Scientist: The target is an N-acetyltransferase from Bacillota, possibly a single domain of it: MLEELGEEKTKKILLTFSCPYNEDVEYFLHHKAIEFSKQQLSNTFLVVCSHKGLTAFIGYFTIADKVISLTGKHNFSNRLRSRISKFATYHSELKAYLVSAPLIGQLGKNYSNNFNTLISGDELLQIACDKIREAQRILGGKIVYLECEDTIHLKNFYERNGFYEFGKRLIEDDELNKGKYLIKMIKYLI

The starting binder is a nanobody, numbered sequentially rather than by an antibody scheme: QVQLQESGGGLVQAGGSLRLSCAASGTLDSSHAIGWYRQAPGKERELVAGIDWLDTTKYADSVKSRFTISRDNAKNTVYLQMNSLKPEDTAVYYCAANLLYDSRPDYWGQGTQVTVSS

Predicted starting complex, target first:
Amino acid sequence: MLEELGEEKTKKILLTFSCPYNEDVEYFLHHKAIEFSKQQLSNTFLVVCSHKGLTAFIGYFTIADKVISLTGKHNFSNRLRSRISKFATYHSELKAYLVSAPLIGQLGKNYSNNFNTLISGDELLQIACDKIREAQRILGGKIVYLECEDTIHLKNFYERNGFYEFGKRLIEDDELNKGKYLIKMIKYLI
Amino acid sequence: QVQLQESGGGLVQAGGSLRLSCAASGTLDSSHAIGWYRQAPGKERELVAGIDWLDTTKYADSVKSRFTISRDNAKNTVYLQMNSLKPEDTAVYYCAANLLYDSRPDYWGQGTQVTVSS
């Protein structure tokens, strides 16, 4: 993205993004995405399609490499637990299993020009997971995770896409979400 | 301030060629979709060719294979190479830009006349 388009052009394209349903997703793309990419903190992927013969910017997602901790208090099936445990290392000081896994840090459709009608949230999430599977063919691993607001519709959305809740995190220093919880969710990629 | 300036129009015989230029200034650059539109007397303005922020091109069926749109980013200029011109190509040709698409352009040039004689 940044290397292909240059920083100035990239900034202009990112500023066209609109997501009225999630201020954090819009804010990140407008203000943080380029700097995070330059510092290698996360990578931003623009999703495009052909629309009326020209290229439409329809959504985006980010991927970062993280370490997650797992305890024995999960609602995982025995099969899923067994699959995840293959990639985990126990750390006695933390009394937890640690797993290196990609984070989908941001996921959003572009509502500018009604482009949100060109892709479903399910399709966008699948594209993000497919990109992670592509990377894991080189790096190894089978697990992805994300964090979402504690709402029933978001939890249902991720659950129907094969994600399972494994924890919560209190937002302390987030400018927009201080004092709220994020639900941590994990998926084993087939 | 955004400006689009067309040049290269004129009178040409059928079968001939012309190259139109659209020089962009101000905040316009290759991050914008730029298109050539034309309007013949008594007709609606129509898209002839467009080029977007990924350099994807689009052409009206009536000009496909005869016209070629291209961009020179160093000069911030979009070209329309018009070959095998026909009398029905006679029109005022406008350069126009928007940030994203073939929806209604935000910015227009003043137009340049192309007249194709038989």

Where does it sit?

Colleague: Against the target's helical K9, K12 and I13, its strand residues V48, L54 and T55, the loop at K52 and G53, and N113 and F115. Every structure and outcome here comes from computation, not measurement. Each round modifies the template, meaning the best design so far.

Scientist: Does D102L, in CDR3, improve binding?

Colleague: Yes, it is predicted to. Aspartate only grazes the target's K52, whereas leucine packs against the target's L54, and the binder's L100 gains contact with the target's I13. A nonpolar side chain probably suits that leucine neighbor better than a charge. This becomes the template.

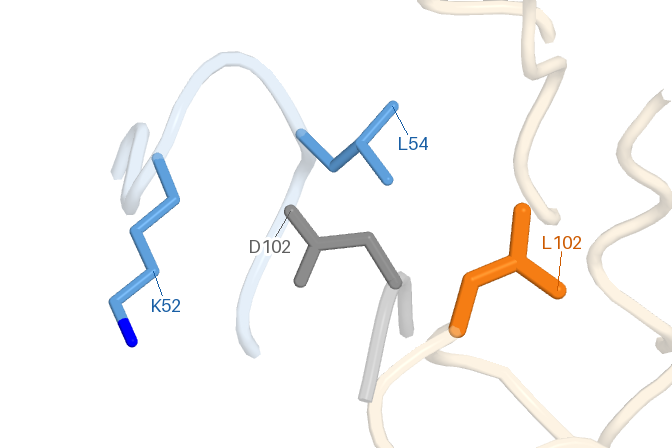
D102L beside target K52 and L54, with the old side chain gray, the new one orange and target residues blue. Each close-up shows one of several predicted models, with close polar atoms joined by dashes; the discussion ignores those that don't recur across predictions.

Scientist: How would you rate K58N/Y101H?

Colleague: Beneficial, most likely. In CDR2, asparagine keeps the hydrogen bond to the target's K52 backbone but stops packing against that lysine, perhaps easing charge repulsion. In CDR3, histidine retains tyrosine's contacts with target H51, L54 and F115, trading T55 for A56. The binder's L100 also reaches target F57. The pair shares the credit and joins the template.

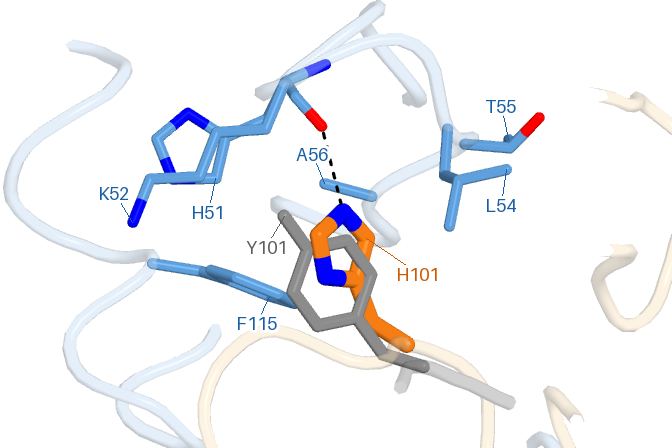
Y101H with target H51, K52, L54, T55, A56 and F115.

Scientist: Which way does binding move with S31T/T56V/L99I/S103V?

Colleague: Upward, by prediction. In CDR1, residue 31 shifts from target K12 to K9 and I13. In CDR3, I99 adds target K12 to its T16 contact, and V103 packs against target F115, which serine only brushed. CDR2's V56 gives up a hydrogen bond to target T55. Added nonpolar packing may outweigh that, though no single substitution can be credited. All four enter the template.

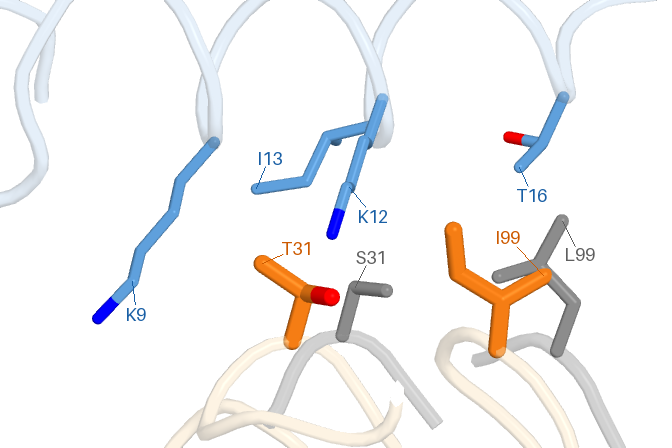
S31T and L99I with target K9, K12, I13 and T16.

Scientist: Would S30G/L54Y/T57A/L102V be a gain or a loss?

Colleague: A large predicted loss, with no reliable placement of the binder. In the template, S30 hydrogen-bonds to target K9, the binder's L54 rests on target T55, T57 is marginal, and L102 meets the target's L54. Glycine removes a hydroxyl, tyrosine adds bulk and valine shortens the reach, but the cause is unresolved. The template stays.

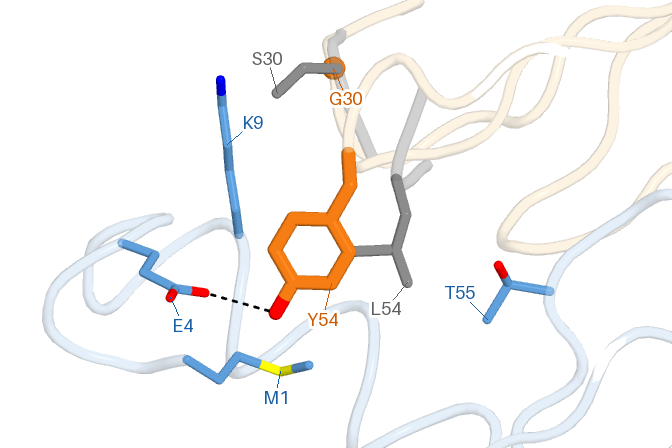
L54Y and S30G with target M1, E4, K9 and T55.

Scientist: Is N98G worth it?

Colleague: Not for binding; little change is expected. Neither residue at this CDR3 position holds a steady target contact, and nearby contacts merely reshuffle. It isn't kept.

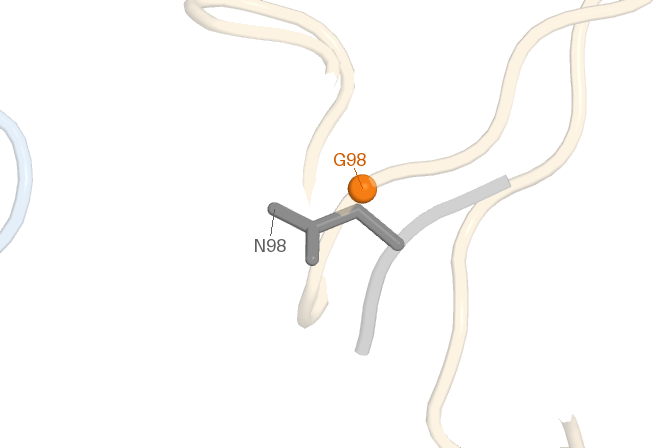
N98G, with no target residue close enough to draw.

Scientist: Does H32Y improve binding?

Colleague: No, the prediction is roughly neutral. This CDR1 histidine has no lasting contact, and the longer tyrosine only skims target K12, apparently too lightly to matter. Histidine stays.

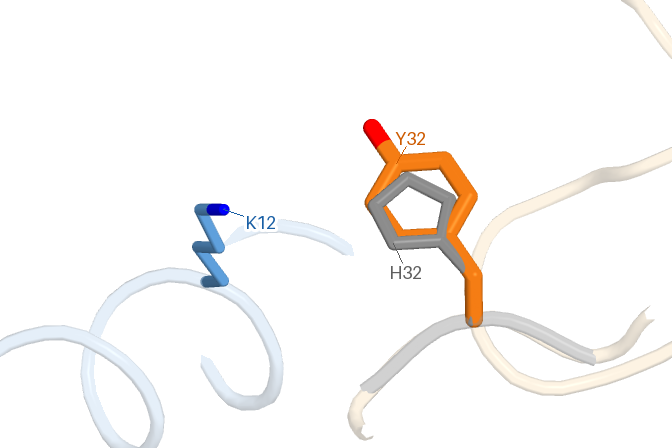
H32Y with target K12.

Scientist: How do you rate S30D/T31V/N58E/V103P?

Colleague: Very harmful, most likely, and no convincing complex emerges. All four replace residues that touch the target: S30 at K9, T31 at K9 and I13, N58 along K52 to L54, and V103 at F115. Acids near lysines sound attractive but need suitable geometry, and proline could distort CDR3. Blame can't be assigned, and none is kept.

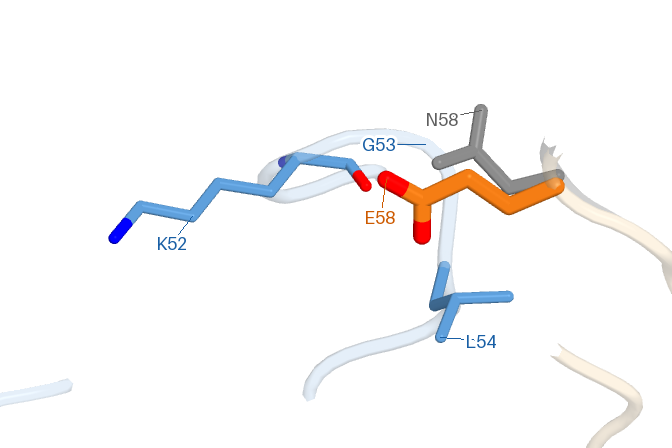
N58E laid onto the earlier design's pose, with target K52, G53 and L54.

Scientist: What direction does binding take with V56L/R104V?

Colleague: Sharply downward, in the prediction. Valine 56 lightly touches target G53, L54 and T55, while leucine grazes only T55. CDR3's residue 104 makes no steady contact either way. The binder's N58 loses its bond to the target's K52 backbone, and contacts at the helix shift. Leucine might displace CDR2, but these changes don't clearly explain so large a fall. The template stands.

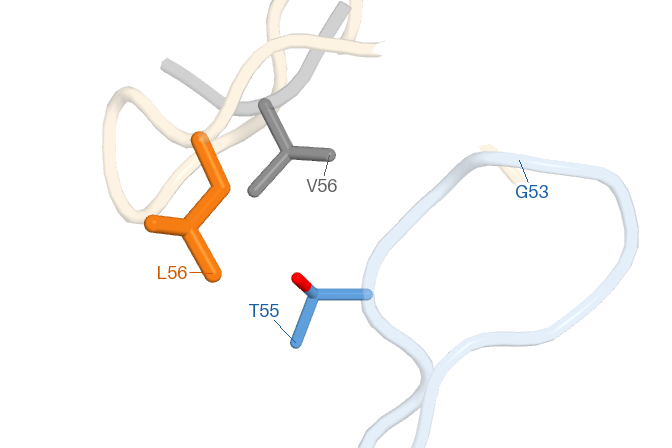
V56L with target G53 and T55.

Scientist: Is V56T/N58K/H101T/R104D a gain or a loss?

Colleague: Neither, as modelled. T56 restores the hydrogen bond to target T55, and K58 keeps the one to target K52. T101 still packs on target F115 but lacks the bond histidine now makes to target N113. D104 has no steady partner. Gains and losses may cancel, and the template is unchanged.

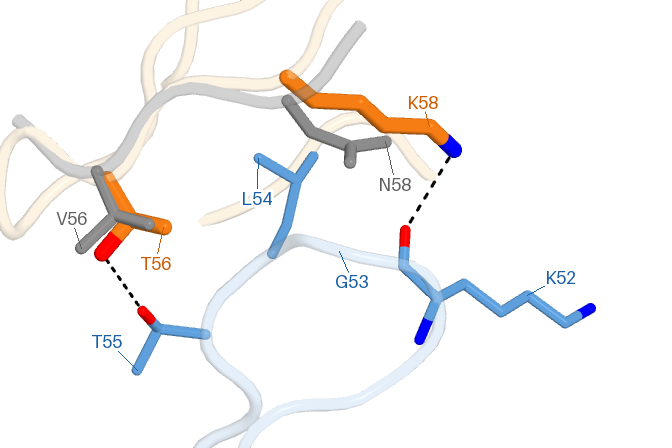
N58K and V56T with target K52, G53, L54 and T55.

Scientist: Is L28I worth making?

Colleague: Not for binding, which is expected to stay level. These similar CDR1 side chains both lack persistent target contacts, so leucine remains.

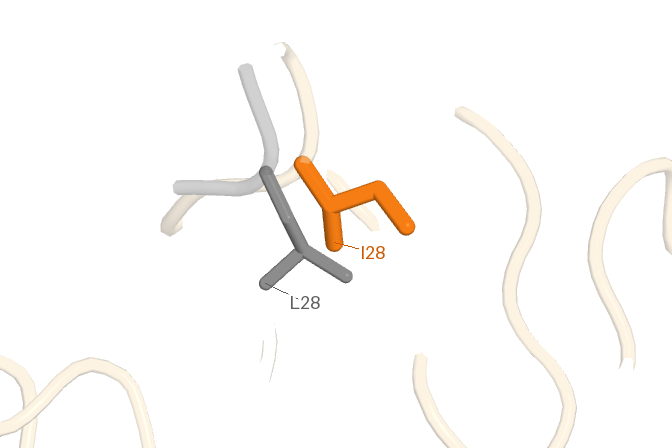
L28I, with no target residue near enough to show.

Scientist: Does H32Y/N98G/I99L/R104N improve binding?

Colleague: No, it comes out about neutral in the prediction. Leucine 99 covers target K12 and T16 just as isoleucine does. Y32 and N104 only brush target K12 and N113, respectively, and G98 has no steady contact. The interface is largely preserved, and the template stays.

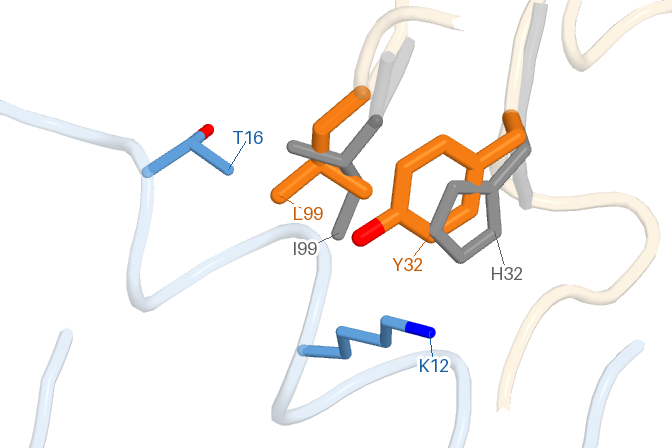
I99L and H32Y with target K12 and T16.

Scientist: What's your rating of T31E/D52E?

Colleague: Most likely very harmful; the binder finds no dependable position. In the template, CDR2's D52 hydrogen-bonds to both the backbone and side chain of target T55, and glutamate's extra carbon could spoil that fit. E31 would also put a charge near the target's nonpolar I13, where threonine packs. Either could be responsible, and both are dropped.

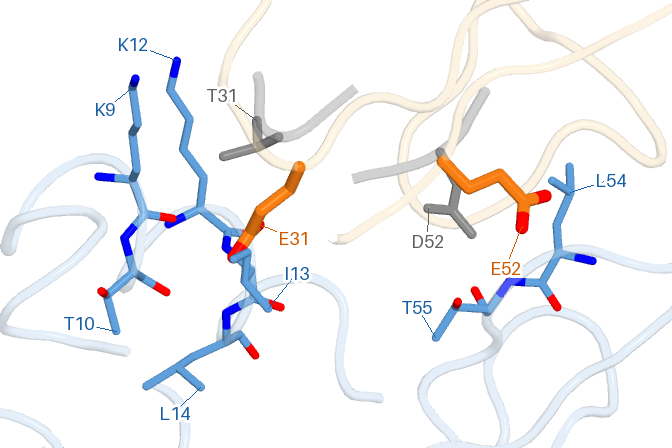
T31E and D52E laid onto the earlier design's pose, with target K9, T10, K12, I13, L14, L54 and T55.

Scientist: Which way does T31S/N58K/L100N/R104G move binding?

Colleague: Steeply downward, as computed. CDR3's L100 packs against target I13, T16 and F57, and asparagine replaces all that with a hydrogen bond to T16. S31 shifts from target K9 to K12, K58 again leans on target K52, and G104 makes no steady contact. Since S31 and K58 occur in earlier templates, lost hydrophobic packing at 100 is my main suspect, though it isn't isolated. Nothing carries forward.

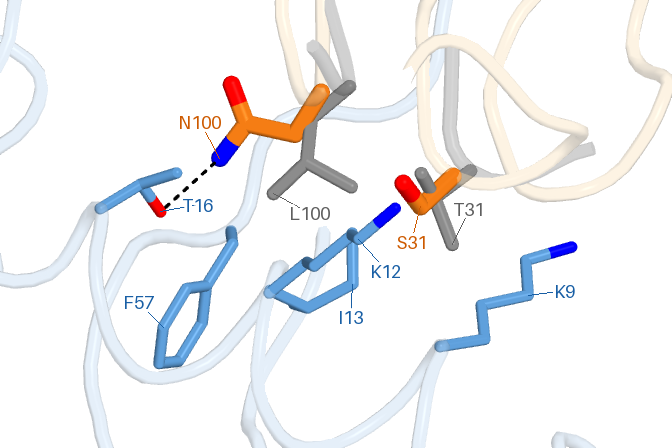
L100N and T31S with target K9, K12, I13, T16 and F57.

Scientist: Would N58Y be a gain or a loss?

Colleague: Neither is predicted. Tyrosine still packs on target G53 and L54 but loses the hydrogen bond to the K52 backbone. That bond seems dispensable, or the ring compensates. Asparagine stays.

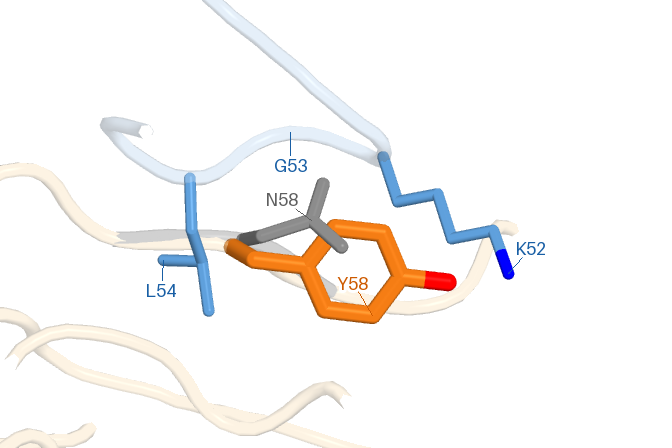
N58Y with target K52, G53 and L54.

Scientist: What about L54V in the binder's CDR2? Worth it?

Colleague: Not for binding; no real change is expected. Valine packs against target T55 as leucine does, so the shorter side chain appears sufficient. The template keeps leucine.

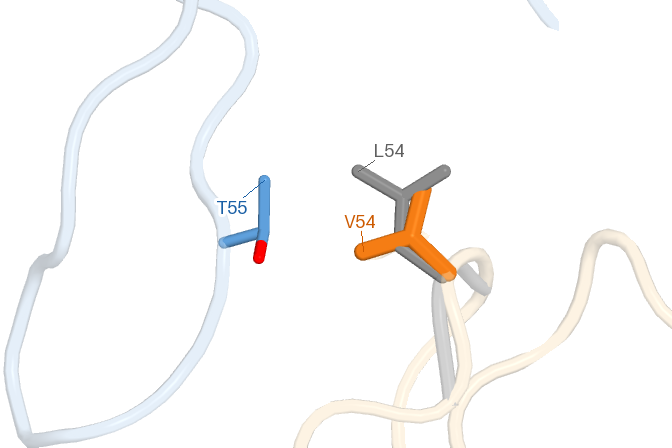
The binder's L54V with target T55.

Scientist: Does N58L/L102F improve binding?

Colleague: No, predicted binding is much worse. L58 keeps packing on target G53 and L54 but loses the K52 backbone bond, which tyrosine gave up without penalty. F102 still meets the target's L54, while the binder's S30 loses its bond to target K9. The ring's bulk might shift the binder, but the contacts don't settle it. The pair is dropped.

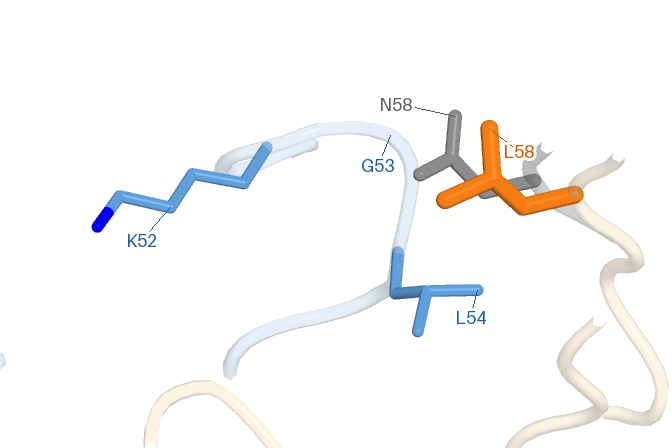
N58L with target K52, G53 and L54.

Scientist: So which design is best overall?

Colleague: The template from round three, carrying S31T/T56V/K58N/L99I/Y101H/D102L/S103V. It is predicted to bind far better than the start, with moderate confidence in the interface.

Its sequence is: QVQLQESGGGLVQAGGSLRLSCAASGTLDSTHAIGWYRQAPGKERELVAGIDWLDVTNYADSVKSRFTISRDNAKNTVYLQMNSLKPEDTAVYYCAANILHLVRPDYWGQGTQVTVSS

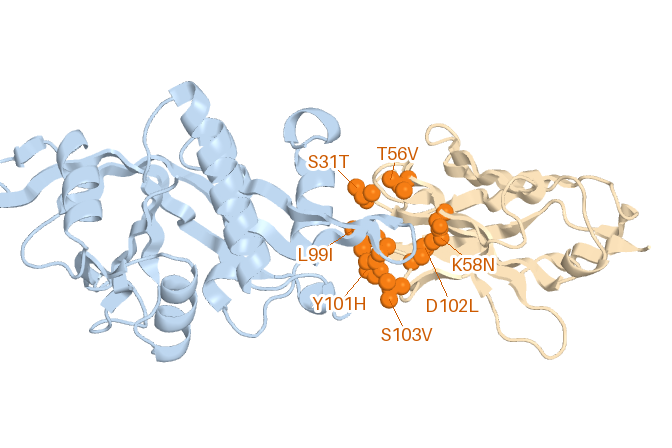
The final complex, with the target pale blue, the binder pale orange and side chains that differ from the start as orange spheres.

Scientist: What does this target want from a binder?

Colleague: The predictions favor aliphatic side chains in CDR3: isoleucine or leucine at 99 against target K12 and T16, leucine at 100 against I13, T16 and F57, leucine at 102 against L54, and valine at 103 against F115. Histidine at 101 bridges target N113 and F115.

In CDR2, they favor keeping the short acid D52 bonded to target T55, the aromatic W53 against target M1, I13, V48 and T55, and leucine or valine at 54. Position 58 accepts asparagine or tyrosine. In CDR1, the favored design pairs acidic D29 with target K12 and places small hydroxyl-bearing S30 and T31 by target K9. D29 and W53 are never varied, so their case rests on contacts alone.

The substitutions at 28, 32 and 98 offer no predicted gain. Be wary of a polar residue at 100, longer side chains at 52 and 56, an aromatic at 102, and acids at 30 or 31, although each of those warnings comes from a combined change.